# Edits to a minibinder against a Bacillales XkdX family protein

The target is an XkdX family protein from Bacillales.

Target sequence: MILGFRTSTYARDIYLYGNRTFAQVPVEYTEPIKEYAANTFSDAQLLSALTNGWVTQQEYDDTLAYKAV

Starting binder sequence: SRARREQLKEILRLRFRDFRKQVRNATEEMIDQFVELLAYEARVYGIDALLDLFAEFREKAAEIAKGGGEESERALERLLSETESRAIRILDQ

Computed backbone of the complex, before any changes:
């Protein structure tokens, strides 16, 4: 079961704080985290996570694909 | 280090806020997962007093969750507020 407080926690840790990577979360949270981040964090915050090396290019690209049109 | 403690205070406030949104039907499993998330951050920042506090919270919250209903929900809300306040006080030391 996907819990909202876990999803938001993981997303902030990965994209905003750099305290956790996608390899350090349960696999079932991978896509929910990307979707949450796309809908919650600014383009600058998402790019900063890529620039800082906190997420891979693929993870960054996947996240952007979730953004609303 | 002061900047790191202020950052952790903000992180913890957000985690308590997010969990409160889902406390209405909190289970022992949800409480365990919430405590795991709290403990992770305490370890990253190296603050053992928080680990002790969160272990205490885990025990009390699990007991409350066994009761169920509105009274259990209110008791859990009080415990969450108390625990958050104590965590902030630890970080202000």
């Amino acid at each position: 079961m996907i819990l909202g407080f876990r999803t938001s926690t993981y997303a902030r840790d990965i994209y905003l704080y750099g305290n956790r990577t996608f390899a350090q979360v349960p696999v079932e949270y991978t896509e929910p985290i990307k979707e949450y981040a796309a809908n919650t964090f600014s383009d600058a915050q998402l790019l900063s996570a890529l620039t800082n090396g906190w997420v891979t290019q693929q993870e960054y690209d996947d996240t952007l694909a979730y953004k609303a049109v | 280090s002061r900047a790191r403690r202020e950052q952790l205070k903000e992180i913890l406030r957000l985690r308590f806020r997010d969990f409160r949104k889902q406390v209405r039907n909190a289970t022992e499993e949800m409480i365990d997962q919430f405590v795991e998330l709290l403990a992770y951050e305490a370890r990253v920042y190296g603050i053992d007093a928080l680990l002790d506090l969160f272990a205490e919270f885990r025990e009390k919250a699990a007991e409350i969750a066994k009761g169920g209903g509105e009274e259990s929900e209110r008791a859990l809300e009080r415990l969450l507020s108390e625990t958050e306040s104590r965590a902030i006080r630890i970080l202000d030391q």

All structures are computer models, and all binding effects are predicted from them rather than measured.

## Q33->L + Y40->G

Both edits lie in binder helix 2. Q33 rests against target F5 and R6 and hydrogen-bonds to R6, while Y40 lies against target R20 and hydrogen-bonds to the backbone of target N19. In this variant, the binder's predicted hold on the target is far weaker, and the starting design remains the current lead. The complex cannot be modelled reliably. Glycine removes the ring and tends to destabilize helices, a plausible cause, although the edits are not separated here.

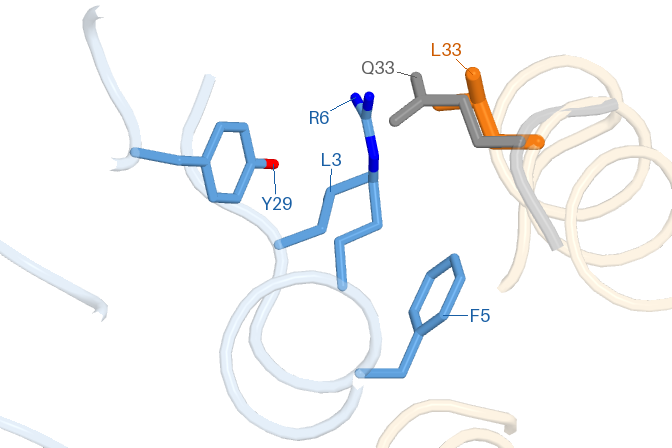
Binder edit Q33->L, with the old side chain in gray, the new one in orange, and target L3, F5, R6 and Y29 in blue. Dashes in these pictures mark polar contacts in a single prediction; the description keeps to bonds found in a majority of the models.

## F34->Y + Y40->V

In binder helix 2, F34 contacts target F5, and Y40 meets target loop residues N19 and R20. Against the current lead, these edits are predicted to leave a far poorer binder. No dependable binding arrangement emerges. Valine may be too short to cover the loop, or the added hydroxyl at position 34 may sit badly against a nonpolar ring.

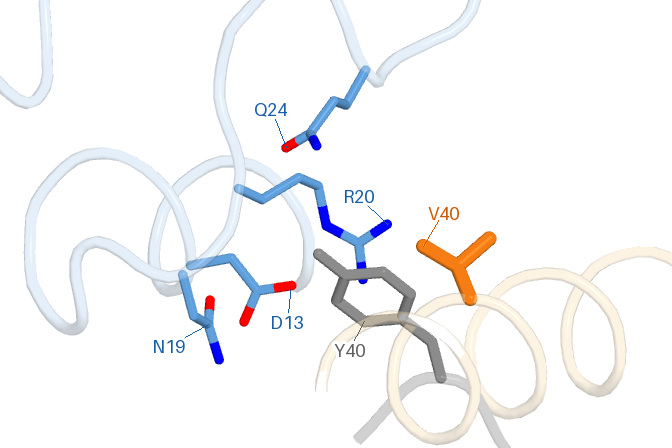
Binder edit Y40->V, shown with target D13, N19, R20 and Q24.

## E41->K

E41, in binder helix 2, hydrogen-bonds to target N19 but sits near the like charge of target D13. Predicted binding deteriorates sharply after the charge reversal. The binder's placement becomes uncertain, so no new salt bridge can be established. Lysine cannot accept a hydrogen bond as glutamate does, and the link to target N19 may matter more than the nearby repulsion.

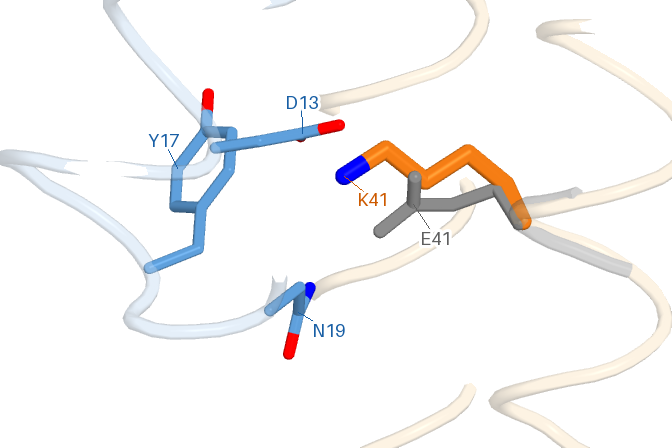
Binder edit E41->K, overlaid on the earlier design's pose, with target D13, Y17 and N19.

## L14->Y + F34->I

L14, in binder helix 1, lies against target R12, and binder F34 against target F5. With these edits, the binder's modelled hold is weaker. Y14 only grazes target R12 and Y17. I34 still meets target F5, but binder D18 loses its contact with that ring. Looser packing probably explains the decline, and either edit could contribute.

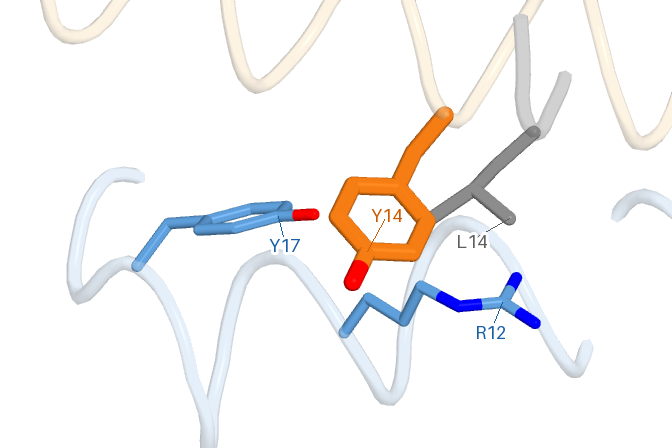
Binder edit L14->Y, shown with target R12 and Y17.

## Q7->S

Q7, early in binder helix 1, makes only a glancing contact with target Y17. Relative to the current lead, Q7->S is predicted to give a far poorer binder. The variant has no well-defined position on the target. So slight a contact does not explain so large a loss, though serine's lower preference for helices may play a part.

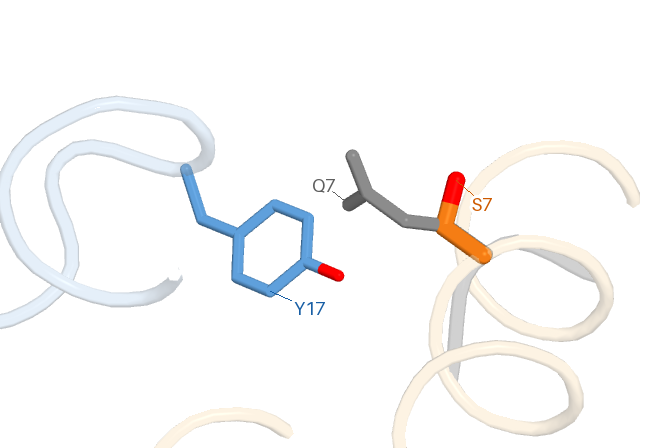
Binder edit Q7->S, overlaid on the earlier design's pose, with target Y17.

## Q7->M + L37->A

Binder Q7 brushes target Y17, whereas L37, in binder helix 2, nestles among target F5, R6, T9 and Y10. Computed binding falls steeply after these edits. No trustworthy complex is obtained. Alanine would leave a gap where leucine fills the middle of the interface, which seems the likelier cause, but an effect of M7 cannot be excluded.

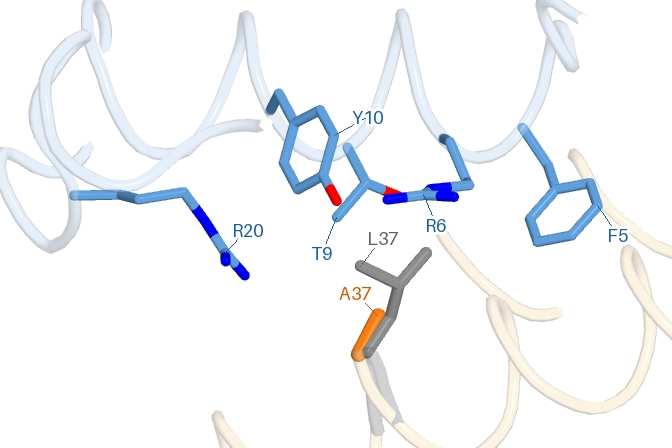
Binder edit L37->A, overlaid on the earlier design's pose, with target F5, R6, T9, Y10 and R20.

## D18->N + F19->R

These neighbours in binder helix 1 both touch target F5, and D18 also forms a hydrogen bond with target S8 and a salt bridge with target R12. In this variant, the binder's predicted grip is much weaker. Its docking is unresolved. Asparagine lacks the charge for the salt bridge, and arginine puts a charge in place of an aromatic contact, so both edits could be costly.

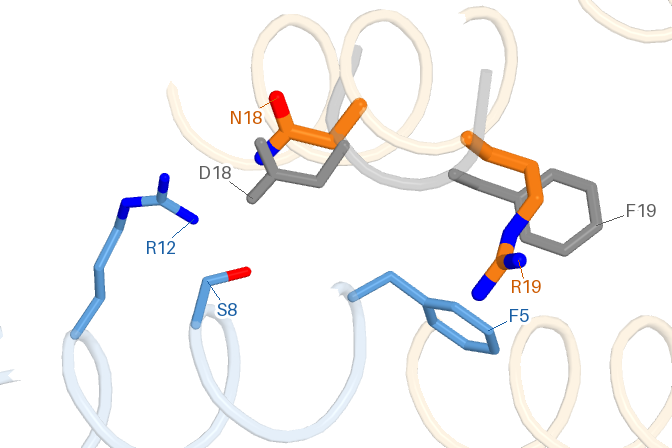
Binder edits D18->N + F19->R, overlaid on the earlier design's pose, with target F5, S8 and R12.

## R17->K + F34->M

R17, in binder helix 1, holds its positive charge near target R12, and binder F34 adjoins target F5. Compared with the current lead, the variant is expected to be a poorer binder. K17 makes no lasting target contact, and M34 still reaches target F5. Elsewhere, binder D18 loses contact with target F5, and binder R15 now lies near the like charge of target R12. The same D18 contact disappears in the variant containing F34->I, suggesting that the ring at position 34 helps organize this patch.

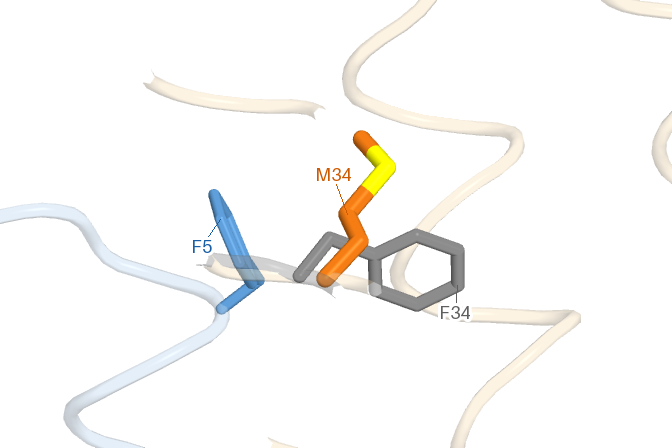
Binder edit F34->M, shown with target F5.

## L14->D + M30->I

Binder L14 leans on target R12, and M30, in binder helix 2, on target L3. Predicted binding deteriorates after these edits. D14 stays against target R12, adding a salt bridge to it and a hydrogen bond to target Y17, while I30 contacts target F5 instead of L3. The new polar bonds may not repay the cost of stripping water from aspartate, or the lost contact with target L3 may outweigh them.

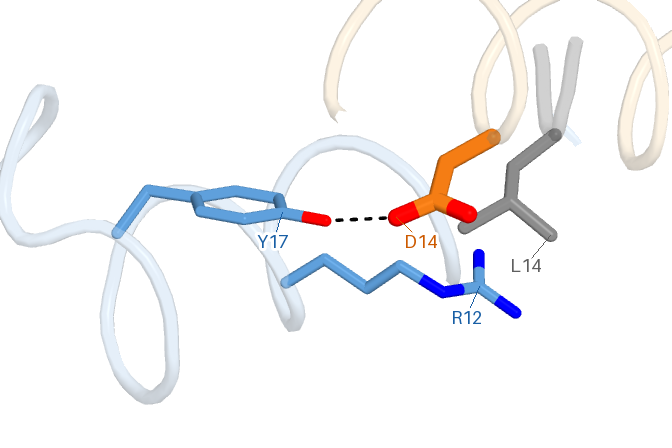
Binder edit L14->D, shown with target R12 and Y17.

## R17->W + V44->H

Binder R17 is near the positively charged target R12, and V44, in binder helix 2, lightly touches target N19. In this variant, the binder's computed hold is far weaker. The model gives no reliable interface, leaving the cause unclear. Both new side chains are bulky rings that might crowd the edges of the site, offsetting any relief of repulsion.

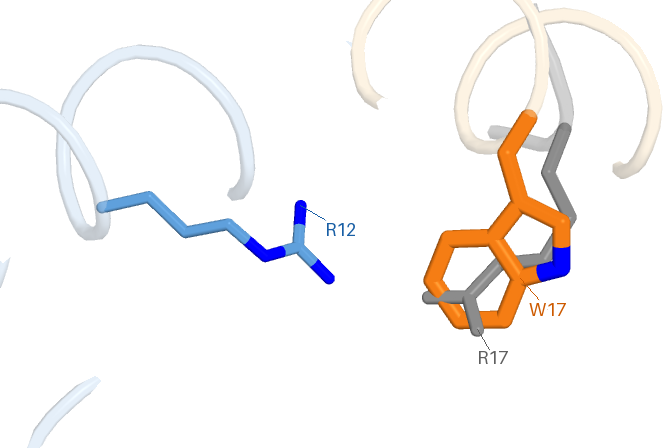
Binder edit R17->W, shown with target R12.

## Q33->L + Y40->F

Binder Q33 contacts target F5 and hydrogen-bonds to target R6, while binder Y40 contacts target R20 and hydrogen-bonds to the target N19 backbone. Against the current lead, these edits are predicted to make a better binder, and both are carried forward. L33 lies against target F5 and R6, and F40 against target N19 and R20, without the former hydrogen bonds. Nonpolar packing appears sufficient here, though neither edit alone can be credited with the gain. The contrast with Q33->L + Y40->G does isolate position 40, where phenylalanine is strongly favored over glycine.

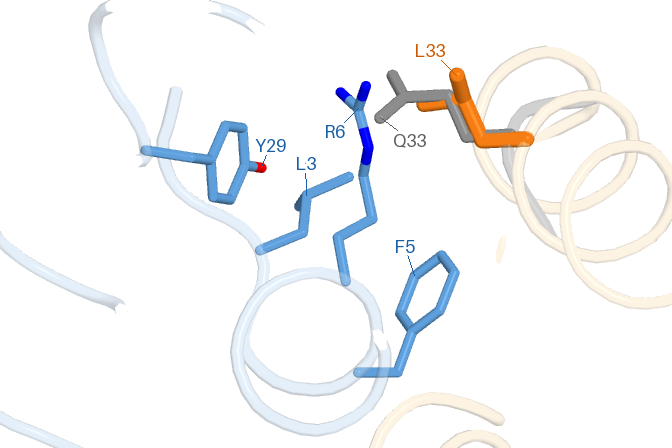
Binder edit Q33->L, shown with target L3, F5, R6 and Y29.

## Q22->E + A39->N

In the current lead, Q22 of binder helix 1 only skims target F5, and A39 of binder helix 2 has no consistent target contact. Modelled binding improves after these edits, and the variant becomes the current lead. E22 settles against target F5, while N39 remains without a regular partner on the target. Closer packing at position 22 is a reasonable explanation, but an indirect effect of N39 is possible.

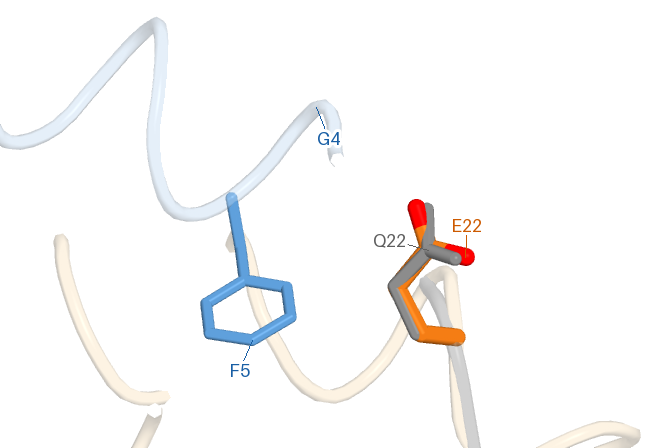
Binder edit Q22->E, shown with target G4 and F5.

## F40->I

Binder F40 covers target N19 and R20. In the F40->I variant, the binder's predicted hold is far weaker. No clear bound arrangement is found. Isoleucine is also hydrophobic, so shape is probably what matters. A flat ring can extend along the target loop, whereas isoleucine, like the earlier valine, is shorter and branches close to the backbone.

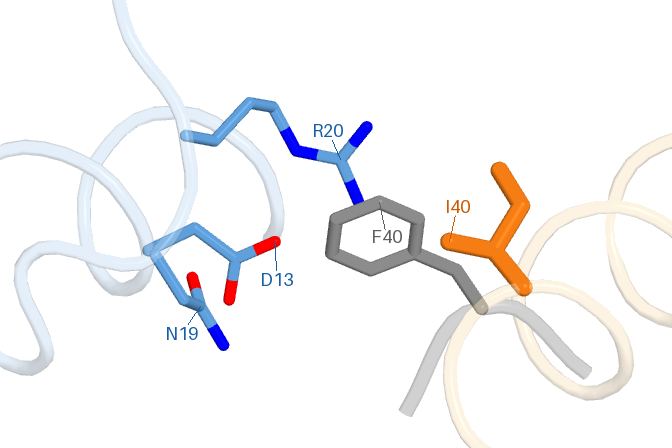
Binder edit F40->I, shown with target D13, N19 and R20.

## I11->L + F34->M

I11, in binder helix 1, rests on target Y17, and binder F34 on target F5. Set against the current lead, the variant is predicted to be a much poorer binder. It cannot be placed on the target with any certainty. Both edits preserve nonpolar character, which suggests that at least one of these sites needs a particular side-chain shape.

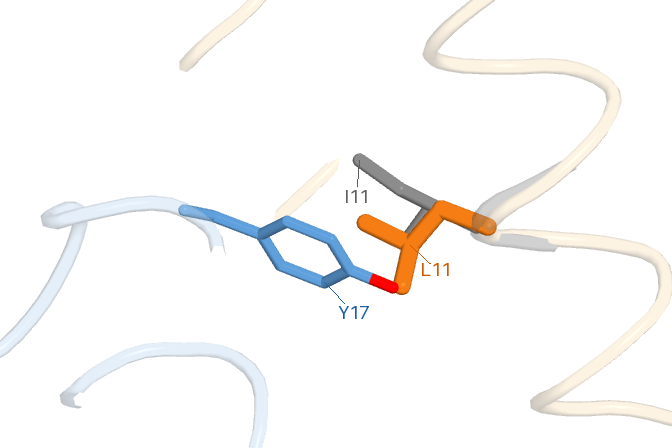
Binder edit I11->L, overlaid on the earlier design's pose, with target Y17.

## D18->L

Binder D18 touches target F5, hydrogen-bonds to target S8 and pairs its charge with target R12. Computed binding deteriorates severely after D18->L. The modelled complex is too uncertain to assign contacts. Leucine can supply neither polar interaction, and together with the variant containing D18->N, this points to a need for the carboxylate.

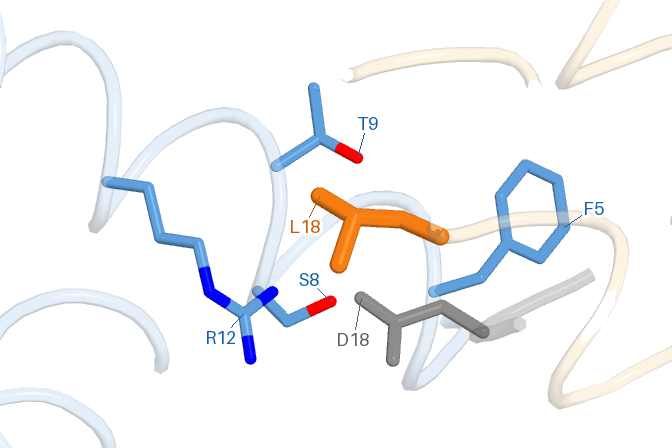
Binder edit D18->L, shown with target F5, S8, T9 and R12.

## F19->L + V44->A

Binder F19 sits against target F5, and binder V44 just reaches target N19. With both side chains made smaller, the binder's expected hold is far weaker. No convincing interface results. Loss of the aromatic contact may be responsible, as the variant containing F19->R also suggests, but neither variant changes position 19 alone.

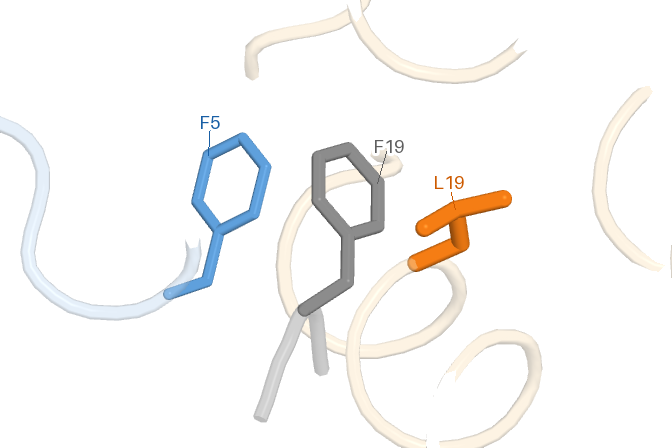
Binder edit F19->L, shown with target F5.

## F40->I + E41->R

Binder F40 lies along target N19 and R20, and binder E41 hydrogen-bonds to target N19 near target D13. Against the current lead, the pair is predicted to leave a far poorer binder. The bound geometry is again undetermined. F40->I causes a large loss by itself, so this result says little about R41 except that it does not rescue the design.

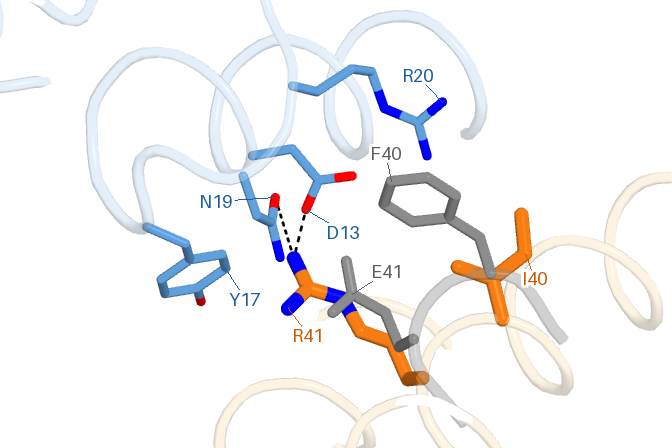
Binder edits F40->I + E41->R, shown with target D13, Y17, N19 and R20.

## R15->Q

R15, in binder helix 1, contacts target T9 and forms a salt bridge with target D13. Predicted binding improves greatly after R15->Q, and the variant becomes the current lead. Q15 keeps the contact with target T9 and gives up the salt bridge. Elsewhere, binder Q7 now rests against target Y17, and binder Y45 gains a hydrogen bond to target N19. A smaller, neutral side chain may let both helices seat better on a target surface that also carries the positive R12 and R20.

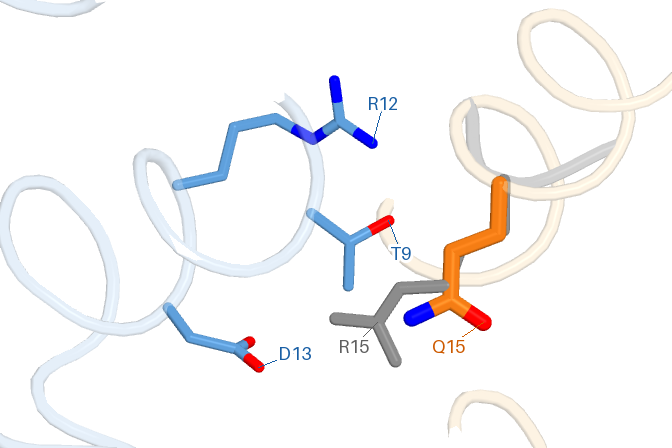
Binder edit R15->Q, shown with target T9, R12 and D13.

## S85->A

S85 lies in binder helix 4 and has no persistent contact with the target. In the S85->A variant, the binder's predicted hold is essentially unchanged, and the edit is not kept. A85 likewise stays clear of the target, which probably accounts for the neutral result.

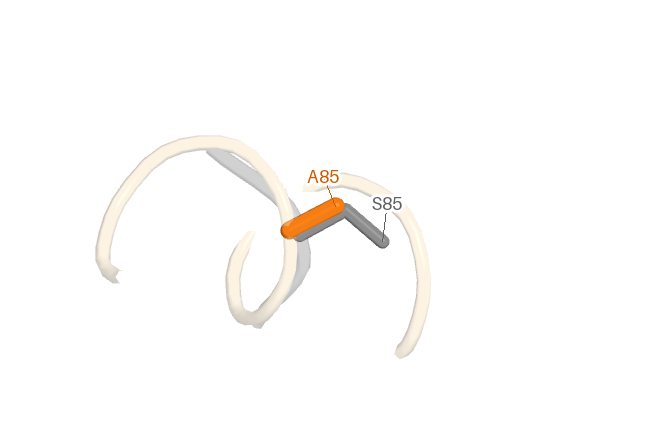
Binder edit S85->A, with no target residue near enough to be drawn.

## The resulting design

The best design overall carries R15->Q + Q22->E + Q33->L + A39->N + Y40->F. It is predicted to bind far better than the starting design, and its interface is modelled with confidence.

Final binder sequence: SRARREQLKEILRLQFRDFRKEVRNATEEMIDLFVELLNFEARVYGIDALLDLFAEFREKAAEIAKGGGEESERALERLLSETESRAIRILDQ

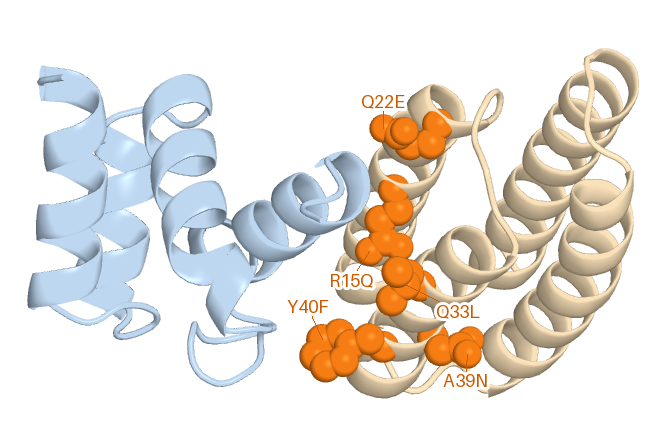
The whole final complex, with the target in pale blue, the binder in pale orange, and side chains that differ from the start as orange spheres.

## What the predictions favor

The predictions favor a close-fitting, largely nonpolar surround for target F5, built from binder helices 1 and 2. It comprises phenylalanines at binder positions 19 and 34 and leucines at 33 and 37, with E22 alongside. Binder I11 and Q7 lie against target Y17, and binder L14 against target R12. Most of these preferences rest on paired edits and are therefore tentative.

Single edits give firmer guidance. Binder position 18 favors aspartate, facing target S8 and R12. Position 40 favors an aromatic ring over target N19 and R20, and position 41 favors glutamate, which joins binder Y45 in hydrogen bonding to target N19. At binder position 15, neutral glutamine against target T9 is strongly preferred to arginine, even at the price of a salt bridge.

The predictions argue against replacing the binder's interface rings with aliphatic side chains, shortening its Q7 or L37, and placing positive charge at its positions 15 or 41 merely because target D13 is near. On this surface, matching shape appears to count for more than adding charge pairs.